Designing a nanobody against a YidB family protein

The target is a YidB family protein from Pseudomonadota, possibly a single domain of it.

Target sequence: MGLFDGLAGQMIGKILEQQGGTVGRLFAVAQDLVQQNGGLAGLLKKFQEAGFDEQVTSWLGDGENLPITQEQVLATIGQGPIADLAEKFGLSSEEISSGLAQWLPEAVNHLSENGKLID

The site is mostly helical, with nonpolar side chains bordered by polar residues and short loops. The binder is a 120-residue nanobody.

Starting design: QVQLQESGGGLVQPGGSLRLSCAASGSIRGINLMGWYRQTPGNQRELVATIMLEGFTDYADSLKGRFTISRENAENTVYLQMNSLKPEDTAIYYCKYSALRLFGPATDYWGQGTQVTVSS

The predicted pose of the binder on its target:
């Protein structure tokens, strides 16, 4: 673990504490995941390739959002990357996987219009 | 550009209640985080409560149970219900609006602050 990694992590944690506690940290996790996967479309493609195309399509659409479980999120993203995010943002792996499972359908729906991402 | 209009502060006796409101207007976009922070002289602003999307809330641990943040659907107005107020709750309460972006930093807007004074 290099000096830059530790110092950067500490500064991110301070900023996120002032930005909104646990809810703000979970959004920052989502930002990091989106960035790691080349955009929101890339992250959604990862879920589609893991077998959750119906769920992703529903989130982008106007109907009811199909649920995804924290276990399915963990399987798609991977236990290692989730643990890395947990350490980086001061959350537990369960808070991240559970939070993403609750957030992704609604967040994707709010960021889409007419079946397309708008941000 | 987002403008924040805060209201509801004032003087109250210990044990009393106040309800703060913050209305956001201007260039309102999809996902945003709104909340309340408070500041006493000589200290940094501290989190009171935040809300993102309906049902996703966070509170300072010491205030949980006494303070409740809520948000109307269709409205960009958040409320902070403060019950069982104590003298240590005396502070300037600031509304914050964060326009969240998936790429890049959030854009933060702060209200001017509203004074809450709890004294016997």
């Amino acid at each position: 673990m290099g000096l830059f990694d530790g110092l950067a992590g500490q500064m991110i944690g301070k900023i996120l504490e002032q930005q909104g506690g646990t809810v703000g940290r979970l959004f920052a996790v989502a930002q990091d995941l989106v960035q790691q996967n080349g955009g929101l479309a890339g992250l959604l493609k990862k879920f589609q390739e893991a077998g959750f195309d119906e769920q992703v399509t529903s989130w982008l659409g106007d109907g009811e959002n199909l649920p995804i479980t924290q276990e399915q999120v963990l399987a798609t993203i991977g236990q290692g990357p989730i643990a890395d995010l947990a350490e980086k943002f001061g959350l537990s792996s369960e808070e991240i996987s559970s939070g993403l499972a609750q957030w992704l359908p609604e967040a994707v729906n709010h960021l889409s219009e007419n079946g397309k991402l708008i941000d | 550009q987002v403008q924040l209009q805060e209201s509801g502060g004032g003087l109250v006796q210990p044990g009393g209640s106040l309800r703060l409101s913050c209305a956001a207007s201007g260039s309102i976009r999809g996902i945003n985080l709104m909340g309340w922070y408070r500041q006493t002289p000589g200290n940094q602003r501290e989190l009171v409560a935040t809300i993102m999307l309906e049902g996703f809330t966070d509170y300072a641990d010491s205030l949980k149970g006494r303070f409740t943040i809520s948000r109307e659907n269709a409205e960009n107005t958040v409320y902070l219900q403060m019950n069982s107020l104590k003298p240590e709750d005396t502070a300037i309460y600031y509304c914050k609006y964060s326009a969240l972006r998936l790429f890049g930093p959030a854009t933060d807007y702060w209200g001017q602050g509203t004074q809450v004074t709890v004294s016997s």

Every structure and outcome here is a computed prediction, not an experimental measurement. Numbering is sequential along each chain, not by an antibody scheme. Substitutions are always in the binder, and each round is compared with the template, the best design so far.

Round 1. Binder F56, in CDR2, packs against target Q102 and W103. What does F56M do? Result: The variant is predicted to bind more tightly and becomes the template. M56 keeps both partners, while binder L102 gains contact with target W103 and binder M52 loses it. A flexible chain may fit here more easily than a rigid ring.

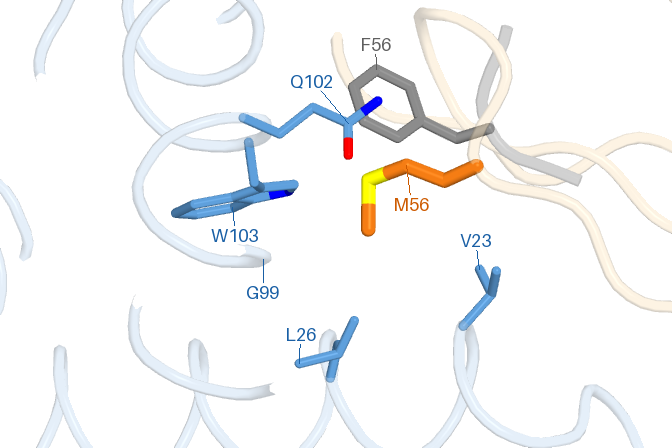
F56M near target Q102 and W103, with the old side chain gray, the new one orange and target residues blue. Throughout, dashed lines are the polar contacts of just the one model drawn; a bond that most other predictions lack is treated as absent in the text.

Round 2. Binder M52, also in CDR2, rests on target V23 and F27. How does M52S fare? Result: It is far inferior by the score, with no reliable pose. Serine is probably too short and polar to cover this hydrophobic patch.

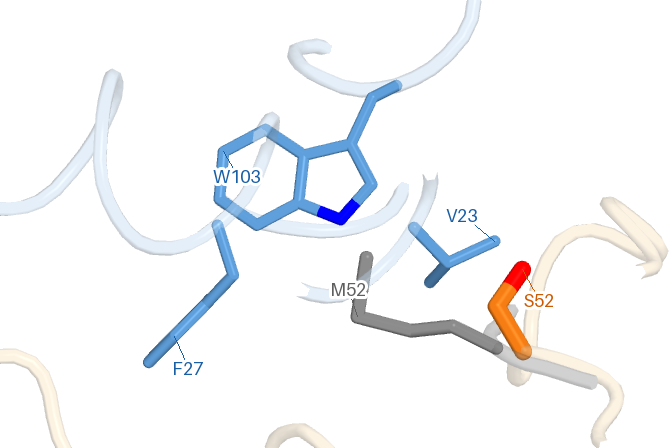
M52S beside target V23, F27 and W103.

Round 3. In CDR2, binder L53 touches target W103, E106 and A107, while binder D58 lies against target G21, T22 and V23, hydrogen bonding to the backbone of the last two. What follows from L53F/D58K? Result: Predicted affinity falls sharply, and the binder cannot be placed with confidence. Lysine cannot accept hydrogen bonds as aspartate does, and phenylalanine may crowd the helix, but neither is tested alone.

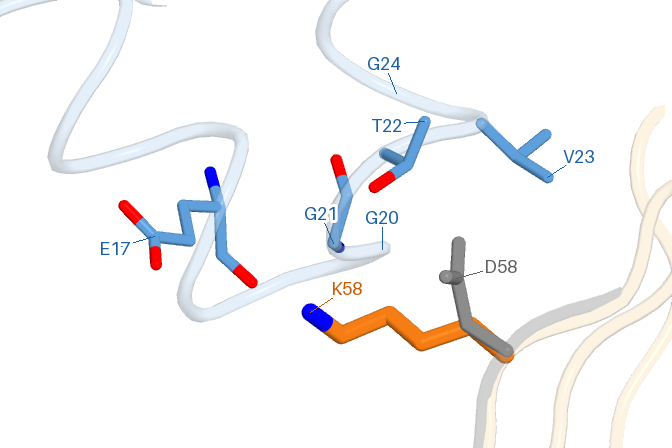
D58K, overlaid on the template's pose, near target G21, T22 and V23.

Round 4. Binder M52 contacts target V23 and F27, and binder G104, in CDR3, grazes target Q31. What about M52L/G104I? Result: The pair comes out far behind in the prediction, without a dependable pose. Branched leucine may fit poorly, or the loop may need glycine's flexibility.

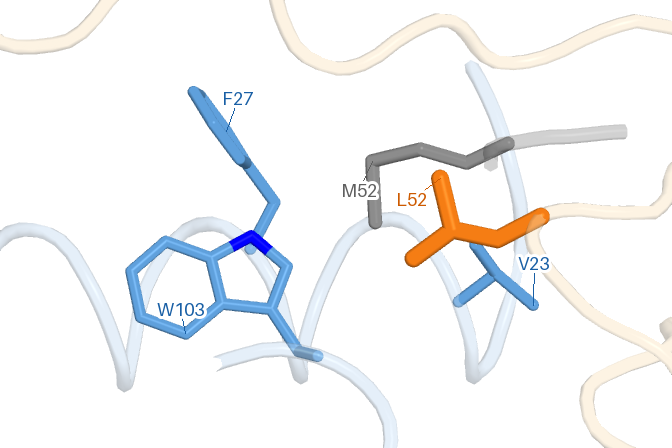
M52L beside target V23, F27 and W103.

Round 5. Binder G55, in CDR2, has no lasting target contact. Does G55R matter? Result: Predicted affinity rises greatly, and R55 joins the template. It only brushes target Q102 and E106. Elsewhere, the backbone of binder G30 bonds to target H110, binder L53 packs on that histidine, and binder M52 regains target W103. Binder D58 loses its bond to target V23, and binder L102 leaves target L111. Attraction to the acidic target or a better-seated loop might explain the gain.

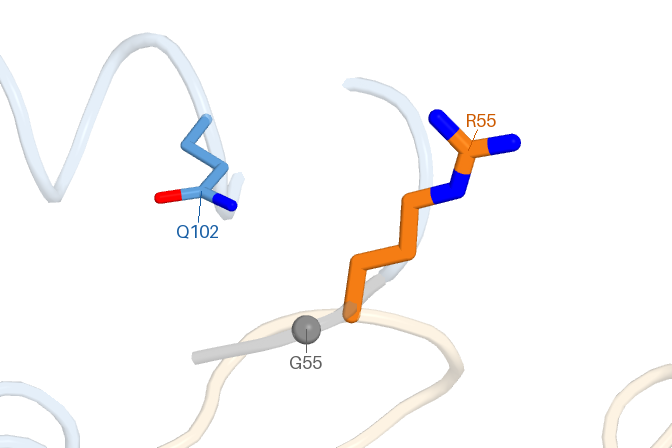
G55R near target Q102.

Round 6. Binder M52 now touches target V23, F27 and W103. What happens with M52W? Result: The variant is predicted to bind far more weakly, and no trustworthy pose emerges. Tryptophan is probably too bulky for the space among these residues.

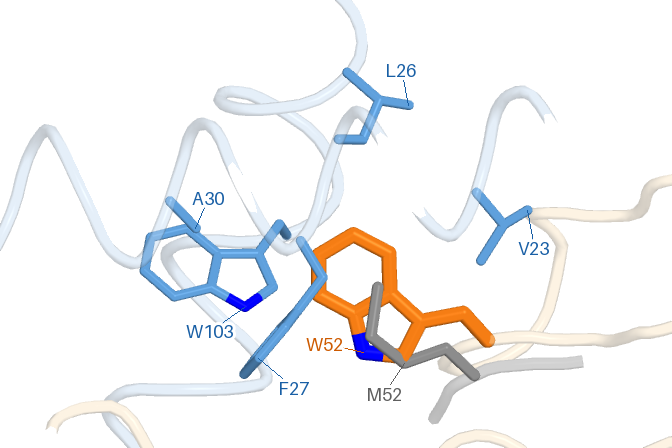
M52W among target V23, F27 and W103.

Round 7. Binder T57, in CDR2, makes glancing contact with target V23. What is the effect of T57I? Result: Predicted affinity is about unchanged, so the template stays. Isoleucine is just as peripheral, although binder D58 recovers its bond to the backbone of target V23.

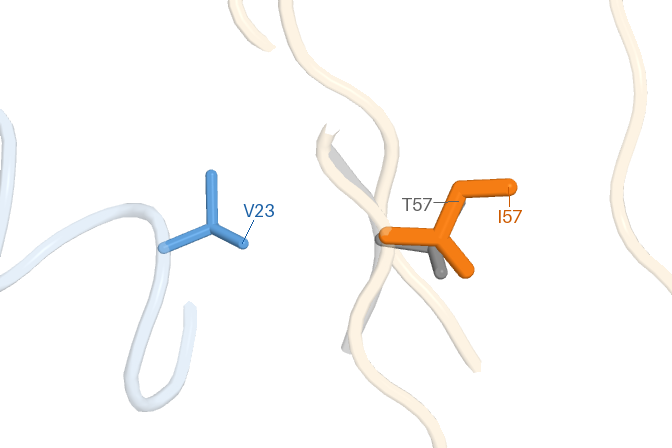
T57I near target V23.

Round 8. Binder I31, in CDR1, packs against target A107 and L111. Binder D58 touches target G21 and V23 and bonds to the backbone of target T22. How does I31Y/D58E compare? Result: It falls far behind in the prediction. Y31 contacts target F27 instead, and the links from binder G30 to target H110 and binder M52 to target W103 disappear. E58 bonds to the backbone of target T22 and V23, so tyrosine's bulk is the likelier cause, though this is not isolated.

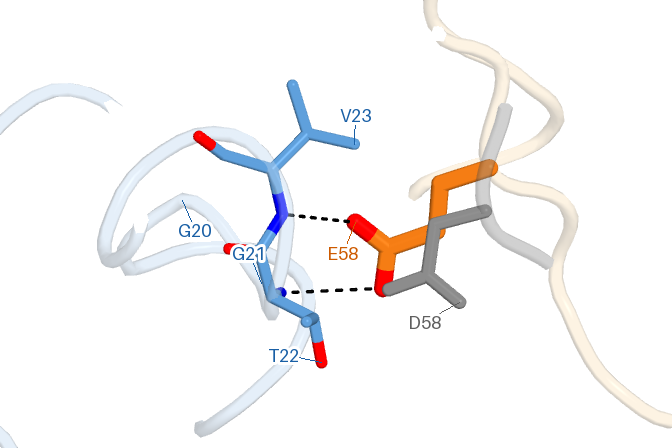
D58E beside target G20, G21, T22 and V23.

Round 9. Binder A106, in CDR3, makes no consistent target contact. What does A106S bring? Result: The two designs are about level by the score, and the template is kept. Serine finds no partner either.

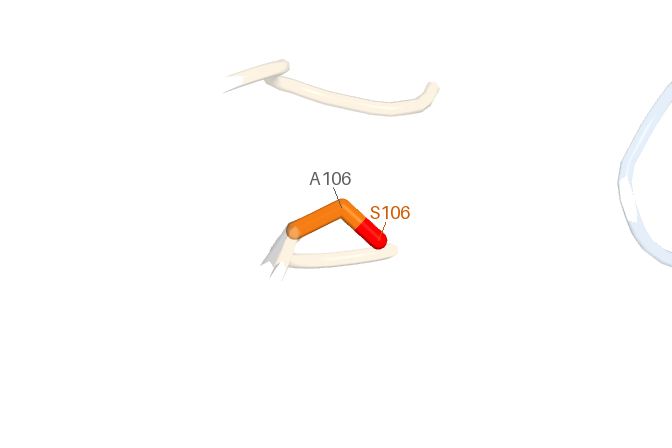
A106S, with no target residue close enough to draw.

Round 10. Binder D108, in CDR3, just reaches target Q19. How does D108M perform? Result: Predicted binding hardly changes, and D108 stays. Methionine does pack against target Q19, but covering a polar residue at the rim probably earns little.

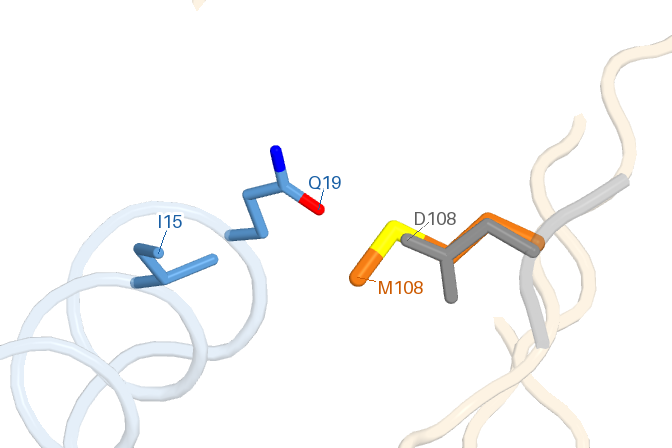
D108M near target I15 and Q19.

Round 11. Binder M52 still sits against target V23, F27 and W103. What does M52Q do? Result: It is inferior by the score. Q52 packs on target V23 and F27 and hydrogen bonds to target W103 and the V23 backbone, while binder L102 regains target L111. Glutamine's similar shape probably preserves the pose, but its bonds may not repay the cost of burying an amide.

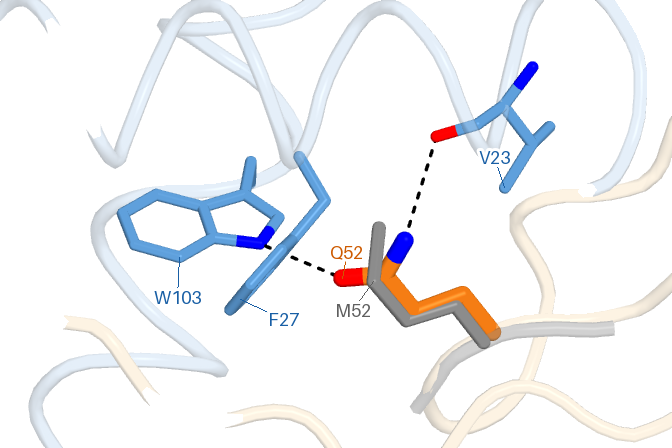
M52Q beside target V23, F27 and W103.

Round 12. Binder I31 contacts target A107 and L111, and binder L53 contacts target E106, A107 and H110. What comes of I31G/L53V? Result: Predicted affinity drops steeply, with no credible pose. Shortening both side chains plausibly strips packing from this helix, though their shares cannot be separated.

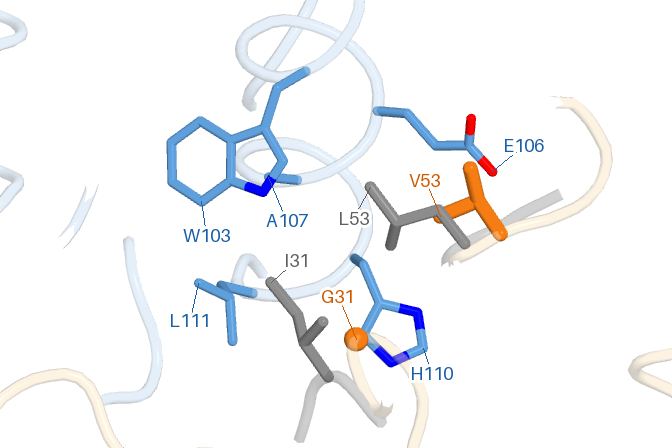
I31G/L53V, overlaid on the template's pose, near target A107, H110 and L111.

Round 13. Binder M56 touches target V23, L26, Q102 and W103, while binder A99, in CDR3, has no regular partner. How does M56F/A99Y fare? Result: The variant is predicted to bind much more weakly. F56 lacks the target L26 contact, and Y99 finds no partner. Binder L102 leaves target W103 and binder G104 loses a backbone bond to target Q31, although binder R55 gains a salt bridge to target E106. Undoing round 1 probably contributes, and tyrosine may also disturb CDR3.

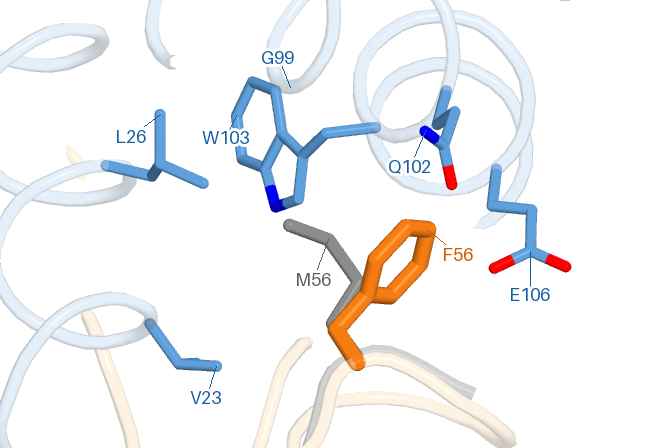
M56F near target V23, L26, Q102 and W103.

Round 14. Binder T57 skims target V23, and binder D108 skims target Q19. What about T57I/D108E? Result: The prediction is roughly a tie, and neither is kept. I57 behaves as in round 7, and E108 has no stable contact. Both positions appear marginal.

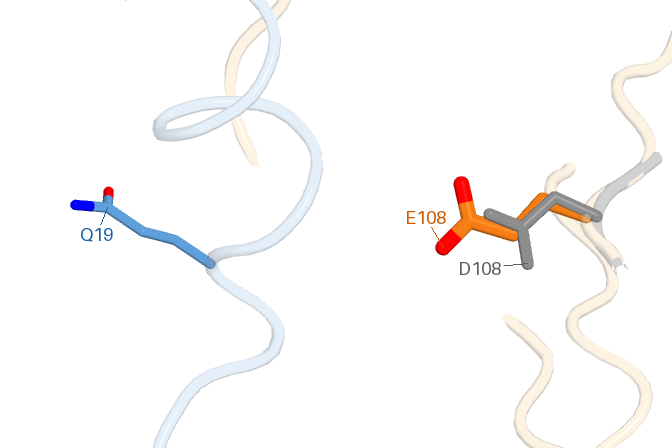
D108E near target Q19.

Round 15. Binder R101, in CDR3, hydrogen bonds through its backbone to target Q31. What does R101Y do? Result: Predicted affinity holds about steady, and R101 remains. The bond survives, presumably because it needs no particular side chain. Other contacts shuffle, with binder L102 trading target V34 for L111.

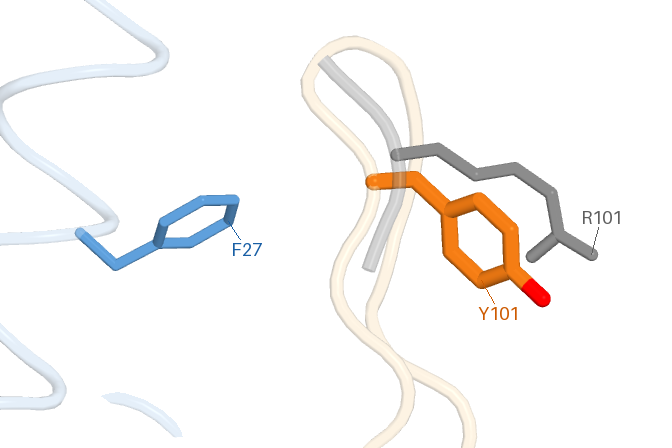
R101Y near target F27.

Round 16. Binder L53 packs against target E106, A107 and H110, and binder F103, in CDR3, against target V34, Q35 and G39. What follows from L53E/F103A? Result: The pair comes out ahead in the prediction, and both enter the template. The pose shifts. E53 packs on and hydrogen bonds to target H110, despite the like charge of nearby target E106. A103 touches target D119 and bonds to it through its own backbone. Binder R29 and L47 reach target I118 and Q19, respectively, while binder M56 leaves target Q102 and binder L102 leaves target L40. The new seating may explain the gain, but neither substitution can be credited alone.

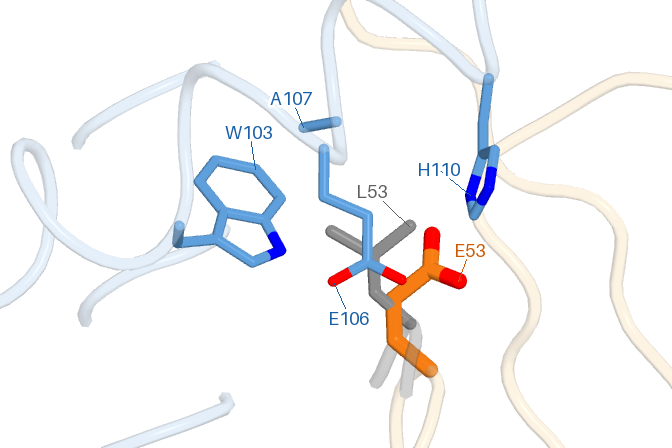
L53E near target E106, A107 and H110.

Round 17. Binder M56 contacts target V23 and W103, and binder A103 contacts target D119. How does M56F/A103F compare? Result: It is far inferior by the score and yields no convincing pose. F56 already trailed methionine in round 1, and a ring at 103 may not suit the shifted arrangement.

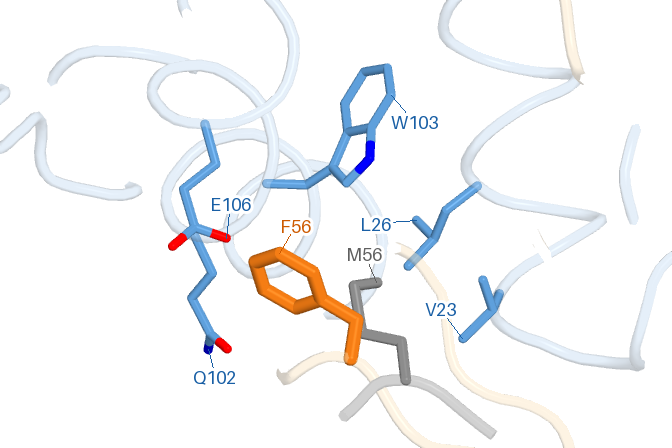
M56F near target V23, L26 and W103.

The best design is that of round 16, carrying L53E/G55R/M56 in CDR2 and A103 in CDR3, or L53E/G55R/F56M/F103A relative to the start. It comes out far ahead of the starting design in the prediction, with a moderately confident interface.

Final design: QVQLQESGGGLVQPGGSLRLSCAASGSIRGINLMGWYRQTPGNQRELVATIMEERMTDYADSLKGRFTISRENAENTVYLQMNSLKPEDTAIYYCKYSALRLAGPATDYWGQGTQVTVSS

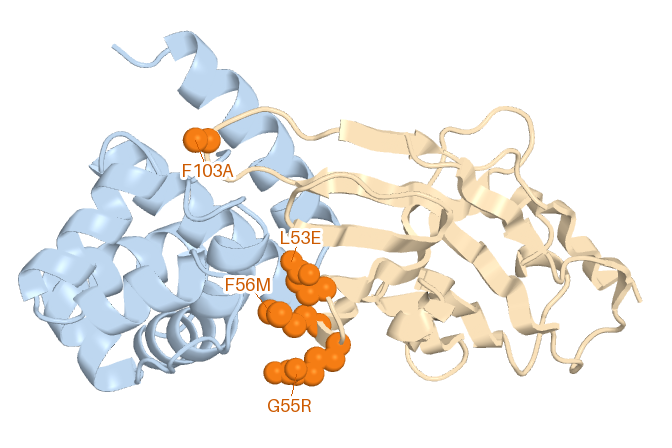
The final complex, with the target pale blue, the binder pale orange and side chains that differ from the start as orange spheres.

The predictions favor a binder that covers target V23, F27 and W103 with well-fitted nonpolar side chains. Methionine is preferred at binder 52 and 56. Binder I31 covers target W103, A107 and L111, while binder L100 and L102, never varied, pack on target F27.

Around this core, the predictions favor arginine at binder 55, and glutamate at 53 together with alanine at 103, facing target H110 and D119, respectively. Binder D58 supplies acceptors for the backbone around target V23. The substitutions tried at binder 57, 101, 106 and 108 make little predicted difference.

The predictions argue against a small, bulky or polar replacement at binder 52, and against phenylalanine at 56. Replacing binder I31 or D58 also looks risky, though that evidence comes only from paired substitutions.